Student: The target is a DUF3859 domain-containing protein from Planctomycetota: MAKRKRDIRIRTYGIYTKWDSDSKNLPKVAEITTSVRAVVDVEFGFVASIRGAKNERLEYRIDHPGILDAEGNRRPPFDGVVYVKTNDWNFYLGDTIWEPIADKLGPWHMSIRLGGEVVAEKTFQLYNHESLPG

The starting binder is an antibody Fv: VH: EVQLVESGGGLVQPGGSLKLSCAASGFTFSDFFMNWVRQAPGKGLEWVARIYIKLFKYDTYYADSVKDRFTISRDDSKNTAYLQMNNLKTEDTAVYYCARGIFSEDDLDDYWGQGTLVTVSS VL: QTVVTQEPSLTVSPGGTVTLTCGSSTGASLDDTDVNWVQQKPGQAPRGLIGSTDIRFSGTPARFSGSLLGGKAALTLSGVQPEDEAEYYCLLGIGPFWVFGGGTKLTVL

A model of the two together, with the target as the first chain:
Amino acid sequence: MAKRKRDIRIRTYGIYTKWDSDSKNLPKVAEITTSVRAVVDVEFGFVASIRGAKNERLEYRIDHPGILDAEGNRRPPFDGVVYVKTNDWNFYLGDTIWEPIADKLGPWHMSIRLGGEVVAEKTFQLYNHESLPG
Amino acid sequence: EVQLVESGGGLVQPGGSLKLSCAASGFTFSDFFMNWVRQAPGKGLEWVARIYIKLFKYDTYYADSVKDRFTISRDDSKNTAYLQMNNLKTEDTAVYYCARGIFSEDDLDDYWGQGTLVTVSS
Amino acid sequence: QTVVTQEPSLTVSPGGTVTLTCGSSTGASLDDTDVNWVQQKPGQAPRGLIGSTDIRFSGTPARFSGSLLGGKAALTLSGVQPEDEAEYYCLLGIGPFWVFGGGTKLTVL
Repeated sequence: MAKRKRDIRIRTYGIYTKWDSDSKNLPKVAEITTSVRAVVDVEFGFVASIRGAKNERLEYRIDHPGILDAEGNRRPPFDGVVYVKTNDWNFYLGDTIWEPIADKLGPWHMSIRLGGEVVAEKTFQLYNHESLPG
Repeated sequence: EVQLVESGGGLVQPGGSLKLSCAASGFTFSDFFMNWVRQAPGKGLEWVARIYIKLFKYDTYYADSVKDRFTISRDDSKNTAYLQMNNLKTEDTAVYYCARGIFSEDDLDDYWGQGTLVTVSS
Repeated sequence: QTVVTQEPSLTVSPGGTVTLTCGSSTGASLDDTDVNWVQQKPGQAPRGLIGSTDIRFSGTPARFSGSLLGGKAALTLSGVQPEDEAEYYCLLGIGPFWVFGGGTKLTVL
């Protein structure tokens, strides 16, 4: 069986306009950046263009800076699985900022894997006046 | 056609004040963060301040060299950004540019005004 | 405070190839940093060329390309034209801050 040559690229990344969950459209980028001012309801992440991988198992992961559960313990990374729907597919991996802000500040490492291999990743730095990068 | 036009520069004595304006046209001004960048005569570019959009509650950030003396603001109904400069020092002498530093999928461009000269001298 | 380091000046012949580099004073890799390239010709306002390390802005000639090179950002001009004589700044987006390098003066001779 001939091996399929897949092509995965980050198409856009950064801050997005509010995503309409009732729409089949991807969110539109409002700023291409890895630096995110942390305000409630701000949407950030990346859109990956995935070609030649129909029906492959895509694993996604968001390694957050230390978000706490209701008991005050660090939550595990957010993760999940989807299956690639077409051979020319766009996948949005992102999150929306919510209260409390303090445990969302710092690095957010977002990644997707196909066949156990990281095929796209980006790290975002969330900041505010109390917690500035660098 | 996107245009950014700065105004309000001039000659001012140390300790004085000036307010710069940046009039924007040709794009939806309220969708874009705005920046001020300055360039002292014969020197490089230096970022001064940024103002965010309504989604970010119009938050502002400043370079350490101007913090507490300069205030960036915007009026989305007038498509204009402002830089209020107080307690001016001779080292503030520069051409001041406004810059639209944010771009979207549909507008992958960066735009700068032509600048306005501020001279702080006795 | 992060200081951004660029070659102070470079010279290239018309039609030649030159690479400008941009690095952090700490030696930290720029792989995860927003890097932009800005051109300023004598007596003119600055103009953005490249964002996000390698994305050409609209109107940027194809002879300009951005890349990462050993943890530094690089701007490569292939087939340099006389009108490319200018000062080139790299610009790092660090949180809300823009940090400019000192600029590279490119002379085309």

How does it sit?

Tutor: Every structure and outcome here is computed, with no experimental confirmation. Numbering runs sequentially along each chain. Heavy-chain Phe33, Arg50 and Ile102 surround target Glu31, Phe56 rests on a patch including target Ile15 and Val42, and Asp59 pairs with target Arg37. Light-chain Asp34 hydrogen-bonds to target Thr33 and Thr34, while Pro96 lies against target Tyr127 and Leu132.

Student: How does heavy-chain F56Y/I102N with light-chain G95M affect affinity?

Tutor: Predicted affinity falls sharply. Heavy-chain Phe56 gains a hydroxyl at a largely hydrophobic patch, Ile102 turns polar, and light-chain Gly95, whose backbone bonds to target Ser35, acquires a long side chain. No reliable pose emerges, so the cause is unresolved.

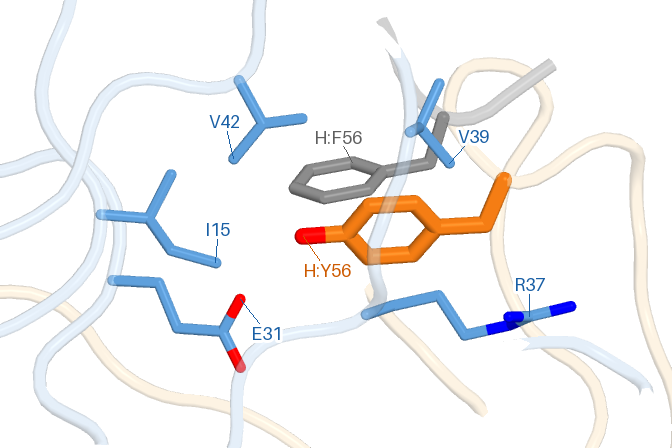
Heavy-chain F56Y, old side chain gray and new orange, with target Ile15, Arg37, Val39 and Val42 in blue. Only one of the repeated predictions is pictured each time, with dashes for its possible hydrogen bonds; only those that persist from model to model count as bonds in the text.

Student: Does heavy-chain I102N alone make a better binder?

Tutor: Yes, in the prediction, and it becomes the working design. Asparagine touches target Glu31 as isoleucine does, and an amide may suit that charged neighbour better. Heavy-chain Phe103 gains a backbone hydrogen bond with target Ile32, which light-chain Ile55 now also contacts, although light-chain Ser52 loses its packing against target Tyr13.

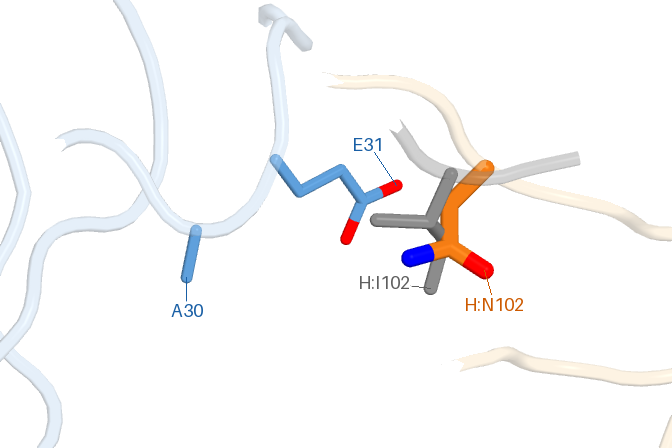
Heavy-chain I102N beside target Ala30 and Glu31.

Student: Should I worry about heavy-chain Y52R with light-chain D34N/G95E?

Tutor: Yes, binding is predicted to worsen greatly. Heavy-chain Tyr52 contacts target Arg37 and Tyr127, so arginine might meet charge repulsion. The light-chain changes alter residues bonded to target Thr33 through Ser35. Without a trustworthy pose, none can be singled out.

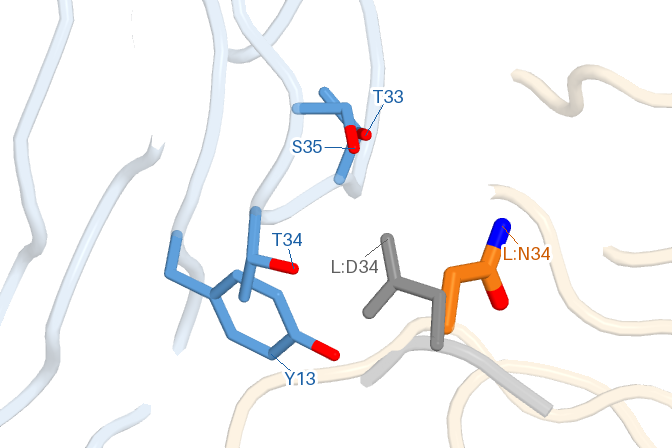
Light-chain D34N, overlaid on the earlier pose, with target Tyr13, Thr33, Thr34 and Ser35.

Student: Would light-chain D34N alone be a stronger or weaker candidate?

Tutor: Weaker, as modelled. Aspartate's bonds and packing with target Thr33 and Thr34 give way to a hydrogen bond to the backbone of target Ile32, and light-chain Ile55 loses its contact there. In this setting, that seems a poor trade.

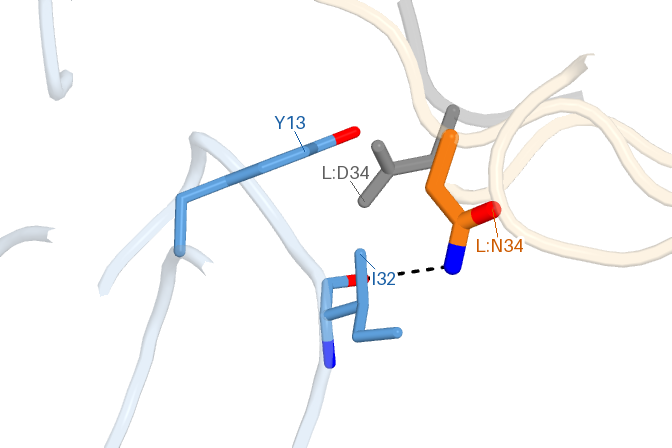
Light-chain D34N near target Tyr13 and Ile32, with the old binder overlaid on the new pose.

Student: Is light-chain I94Y favourable for binding?

Tutor: No, it is predicted to be highly unfavourable. Isoleucine touches target Pro133, whereas tyrosine meets Leu132. Light-chain Phe97 gains contacts, but heavy-chain Asp59 and Thr60 lose hydrogen bonds to target His129, suggesting that the bulky ring disturbs how this target loop fits.

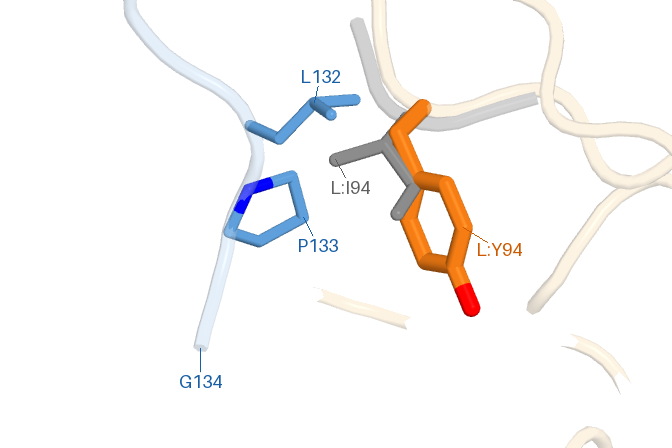
Light-chain I94Y with target Leu132, Pro133 and Gly134.

Student: What does heavy-chain F33S do to affinity?

Tutor: Predicted affinity is essentially unchanged, and the change is not kept. Serine gives up the ring's contact with target Glu31, while heavy-chain Arg50 regains a salt bridge there that the working design lacks, perhaps compensating.

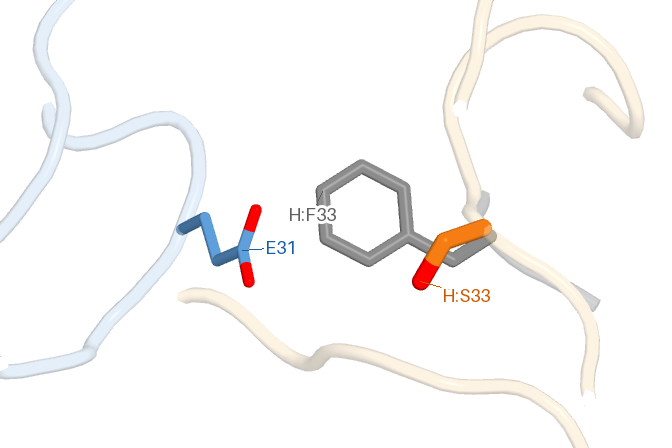
Heavy-chain F33S beside target Glu31.

Student: Does heavy-chain L55M/D59Q with light-chain P96V improve the binder?

Tutor: No, it is predicted to be far worse, with no dependable pose. Heavy-chain Leu55 only grazes target Val39, but Asp59 supplies a charge for target Arg37 that glutamine lacks. Replacing light-chain Pro96 may also reshape the loop facing target Tyr127 and Leu132.

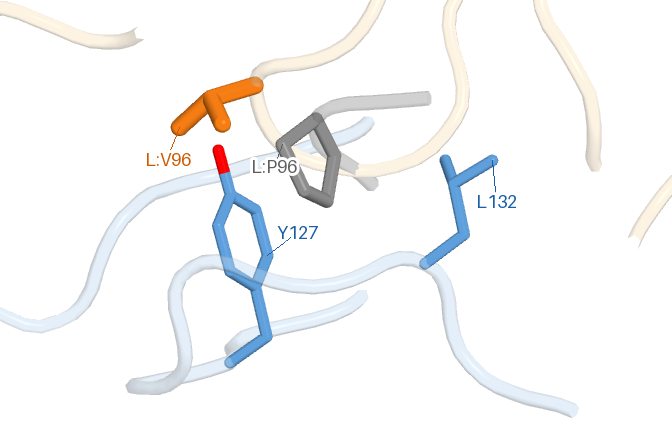
Light-chain P96V with target Tyr127 and Leu132.

Student: Should I worry about heavy-chain F33L/F56L with light-chain D34N?

Tutor: No, binding is expected to improve, and all three join the working design. Heavy-chain Leu33 still touches target Glu31, and Leu56 keeps target Ile15, Arg37 and Val42 while losing Val39. Light-chain Asn34 trades target Thr33 and Thr34 for Ile32. The pose shifts: heavy-chain Tyr52 leaves target Arg37 and Tyr127 to bond with Glu31, which also pairs with heavy-chain Arg50. Since D34N alone is unfavourable, its effect may depend on this pose, or the leucines may outweigh it.

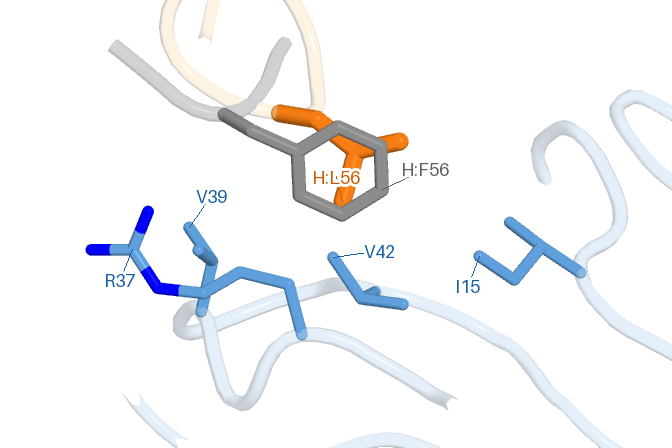
Heavy-chain F56L with target Ile15, Arg37, Val39 and Val42.

Student: Would heavy-chain R50K/Y52H be stronger or weaker?

Tutor: Stronger, by prediction, and both are carried forward. Lysine keeps the salt bridge to target Glu31, and histidine keeps the hydrogen bond and packing. These more compact residues may let the surroundings settle: heavy-chain Tyr61 gains packing against target Tyr127, and backbone bonds form from heavy-chain Thr60 to target His129 and from light-chain Asp31 to target Lys122.

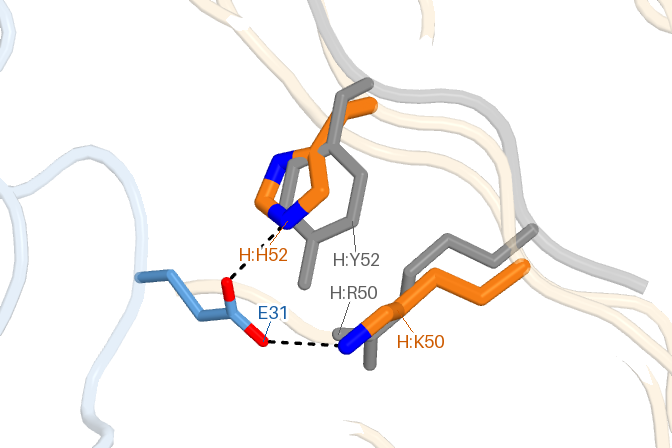
Heavy-chain R50K/Y52H around target Glu31.

Student: Is light-chain T33S/N34L favourable?

Tutor: No, it is modelled as unfavourable. Light-chain position 33 only brushes target Tyr13 either way. Leucine touches target Ile32 and Thr33 but loses asparagine's hydrogen bonds to Tyr13 and Ile32, a plausible cost. Light-chain Asp31 also loses its bond to target Lys122.

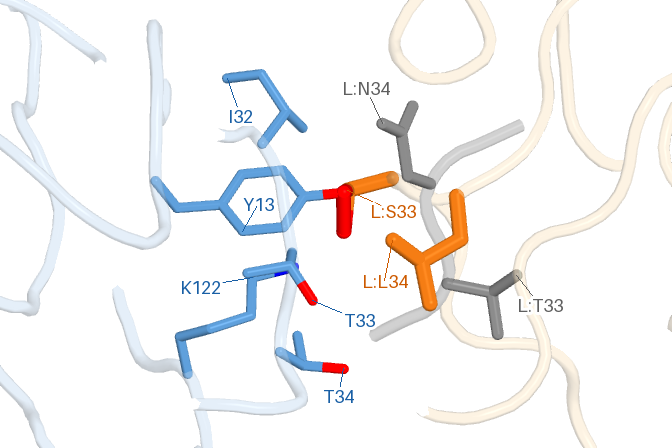
Light-chain T33S/N34L with target Tyr13, Ile32, Thr33, Thr34 and Lys122.

Student: How does heavy-chain K50R/N102V with light-chain I55Y affect affinity?

Tutor: Computed affinity decreases. Arginine keeps the bridge to target Glu31, valine adds contact with target Ala30 where asparagine now has no steady partner, and light-chain position 55 stays unengaged. Contacts elsewhere with target Tyr127, Lys122 and Ser35 are lost, which the local contacts do not explain.

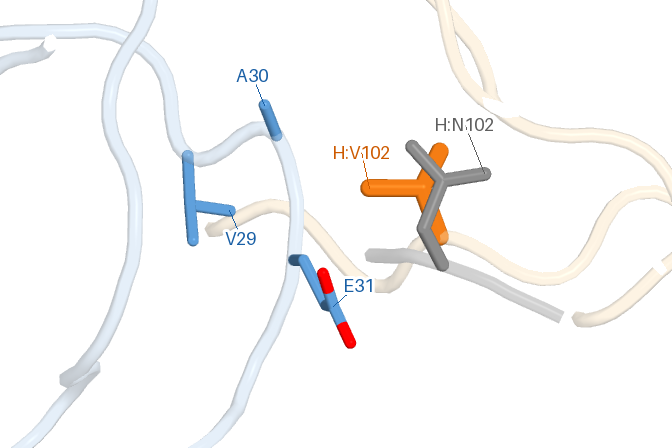
Heavy-chain N102V with target Val29, Ala30 and Glu31.

Student: Does heavy-chain L55Y/N102D/E105R make a better binder?

Tutor: No, a much worse one is predicted, and its placement is uncertain. The original residues touch the target lightly at most, so contacts explain little. Added bulk or altered charges near target Glu31 and Arg11 might contribute.

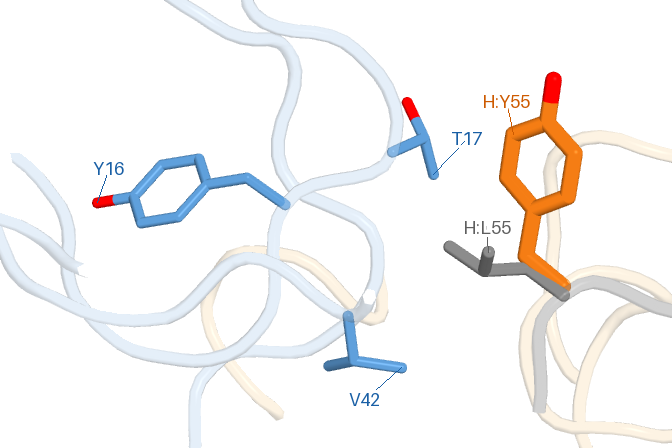
Heavy-chain L55Y, overlaid on the earlier pose, with target Tyr16, Thr17 and Val42.

Student: Should I worry about heavy-chain I53S?

Tutor: Yes, predicted binding worsens greatly. Isoleucine merely skims target Ala30, and serine has no steady contact. Yet heavy-chain His52 loses packing against target Glu31, and heavy-chain Thr60 its bond to target His129. Isoleucine may therefore support the shape of its own loop.

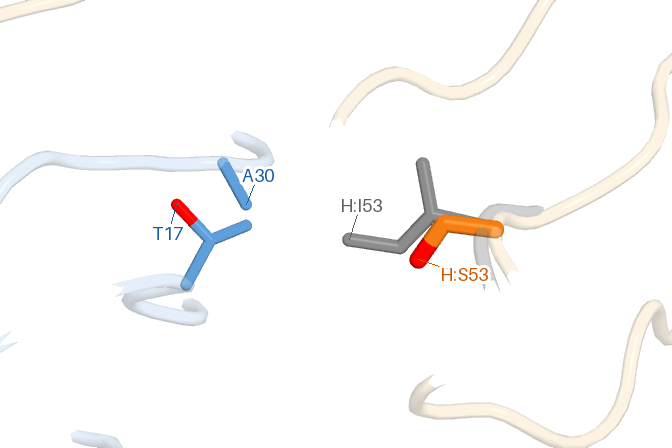
Heavy-chain I53S near target Thr17 and Ala30.

Student: Would heavy-chain D59E with light-chain G95L be stronger or weaker?

Tutor: Far weaker, as modelled, with no credible pose. Glutamate keeps the charge but may overreach aspartate's place against target Arg37 and His129. Leucine may crowd the backbone bond that glycine makes to target Ser35. Either could be responsible.

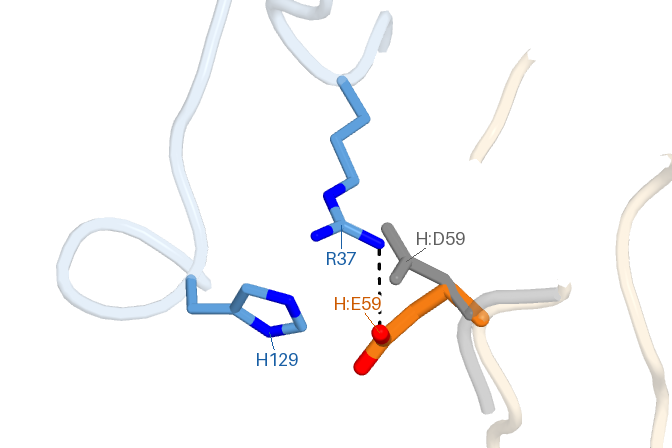
Heavy-chain D59E with target Arg37 and His129.

Student: Is heavy-chain L56V with light-chain S52Y favourable?

Tutor: No, the prediction is strongly unfavourable. The shorter valine scarcely reaches target Ile15 and Val42, where leucine sits snugly. Tyrosine finds no steady contact where serine brushes target Tyr13 and Ile32. Heavy-chain contacts with target Tyr127 and His129 also thin out. Lost hydrophobic packing is a plausible cause, though not isolated.

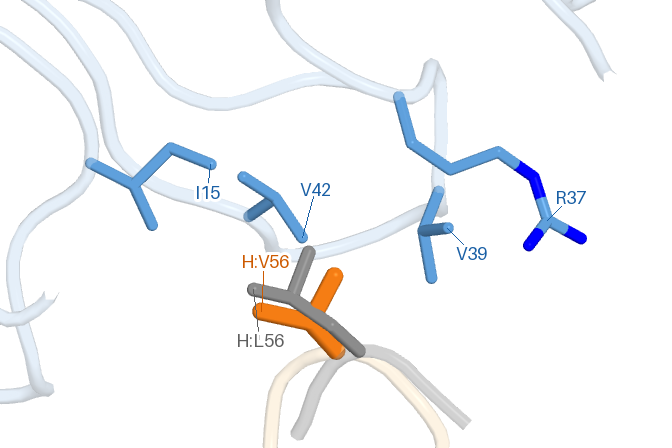
Heavy-chain L56V with target Ile15, Arg37, Val39 and Val42.

Student: Which design ranks best overall?

Tutor: The one carrying heavy-chain F33L/R50K/Y52H/F56L/I102N and light-chain D34N, predicted to bind far better than the start: VH: EVQLVESGGGLVQPGGSLKLSCAASGFTFSDFLMNWVRQAPGKGLEWVAKIHIKLLKYDTYYADSVKDRFTISRDDSKNTAYLQMNNLKTEDTAVYYCARGNFSEDDLDDYWGQGTLVTVSS VL: QTVVTQEPSLTVSPGGTVTLTCGSSTGASLDDTNVNWVQQKPGQAPRGLIGSTDIRFSGTPARFSGSLLGGKAALTLSGVQPEDEAEYYCLLGIGPFWVFGGGTKLTVL

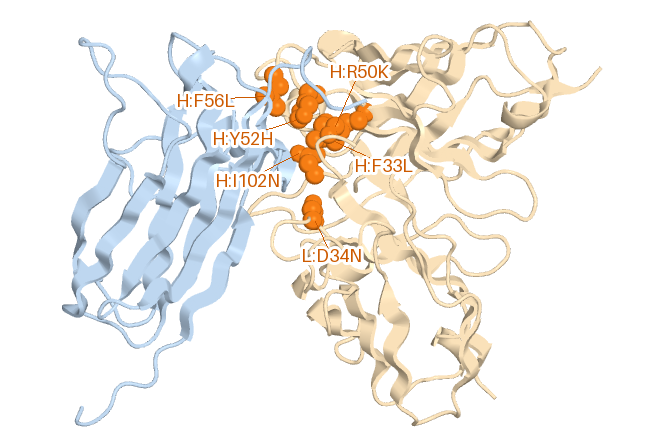
The final complex, target pale blue and binder pale orange, with side chains that differ from the start as orange spheres.

Student: What does this target want from a binder?

Tutor: The predictions favour surrounding target Glu31 with a positive charge, a hydrogen-bond partner and some packing, supplied by heavy-chain Lys50, His52 and Leu33. They favour asparagine at heavy-chain 102, a hydrophobic residue at heavy-chain 56 long enough to reach target Ile15 and Val42, and heavy-chain Asp59 opposite target Arg37. Heavy-chain Tyr61 and light-chain Pro96 cover target Tyr127 and Leu132, while light-chain position 34 seems to need a hydrogen-bonding side chain suited to the pose.

They argue against serine at heavy-chain 53 and tyrosine at light-chain 94, where isoleucine fares far better. Keeping light-chain Gly95 also looks prudent: every variant replacing it lacks a reliable pose, although each carries other changes too.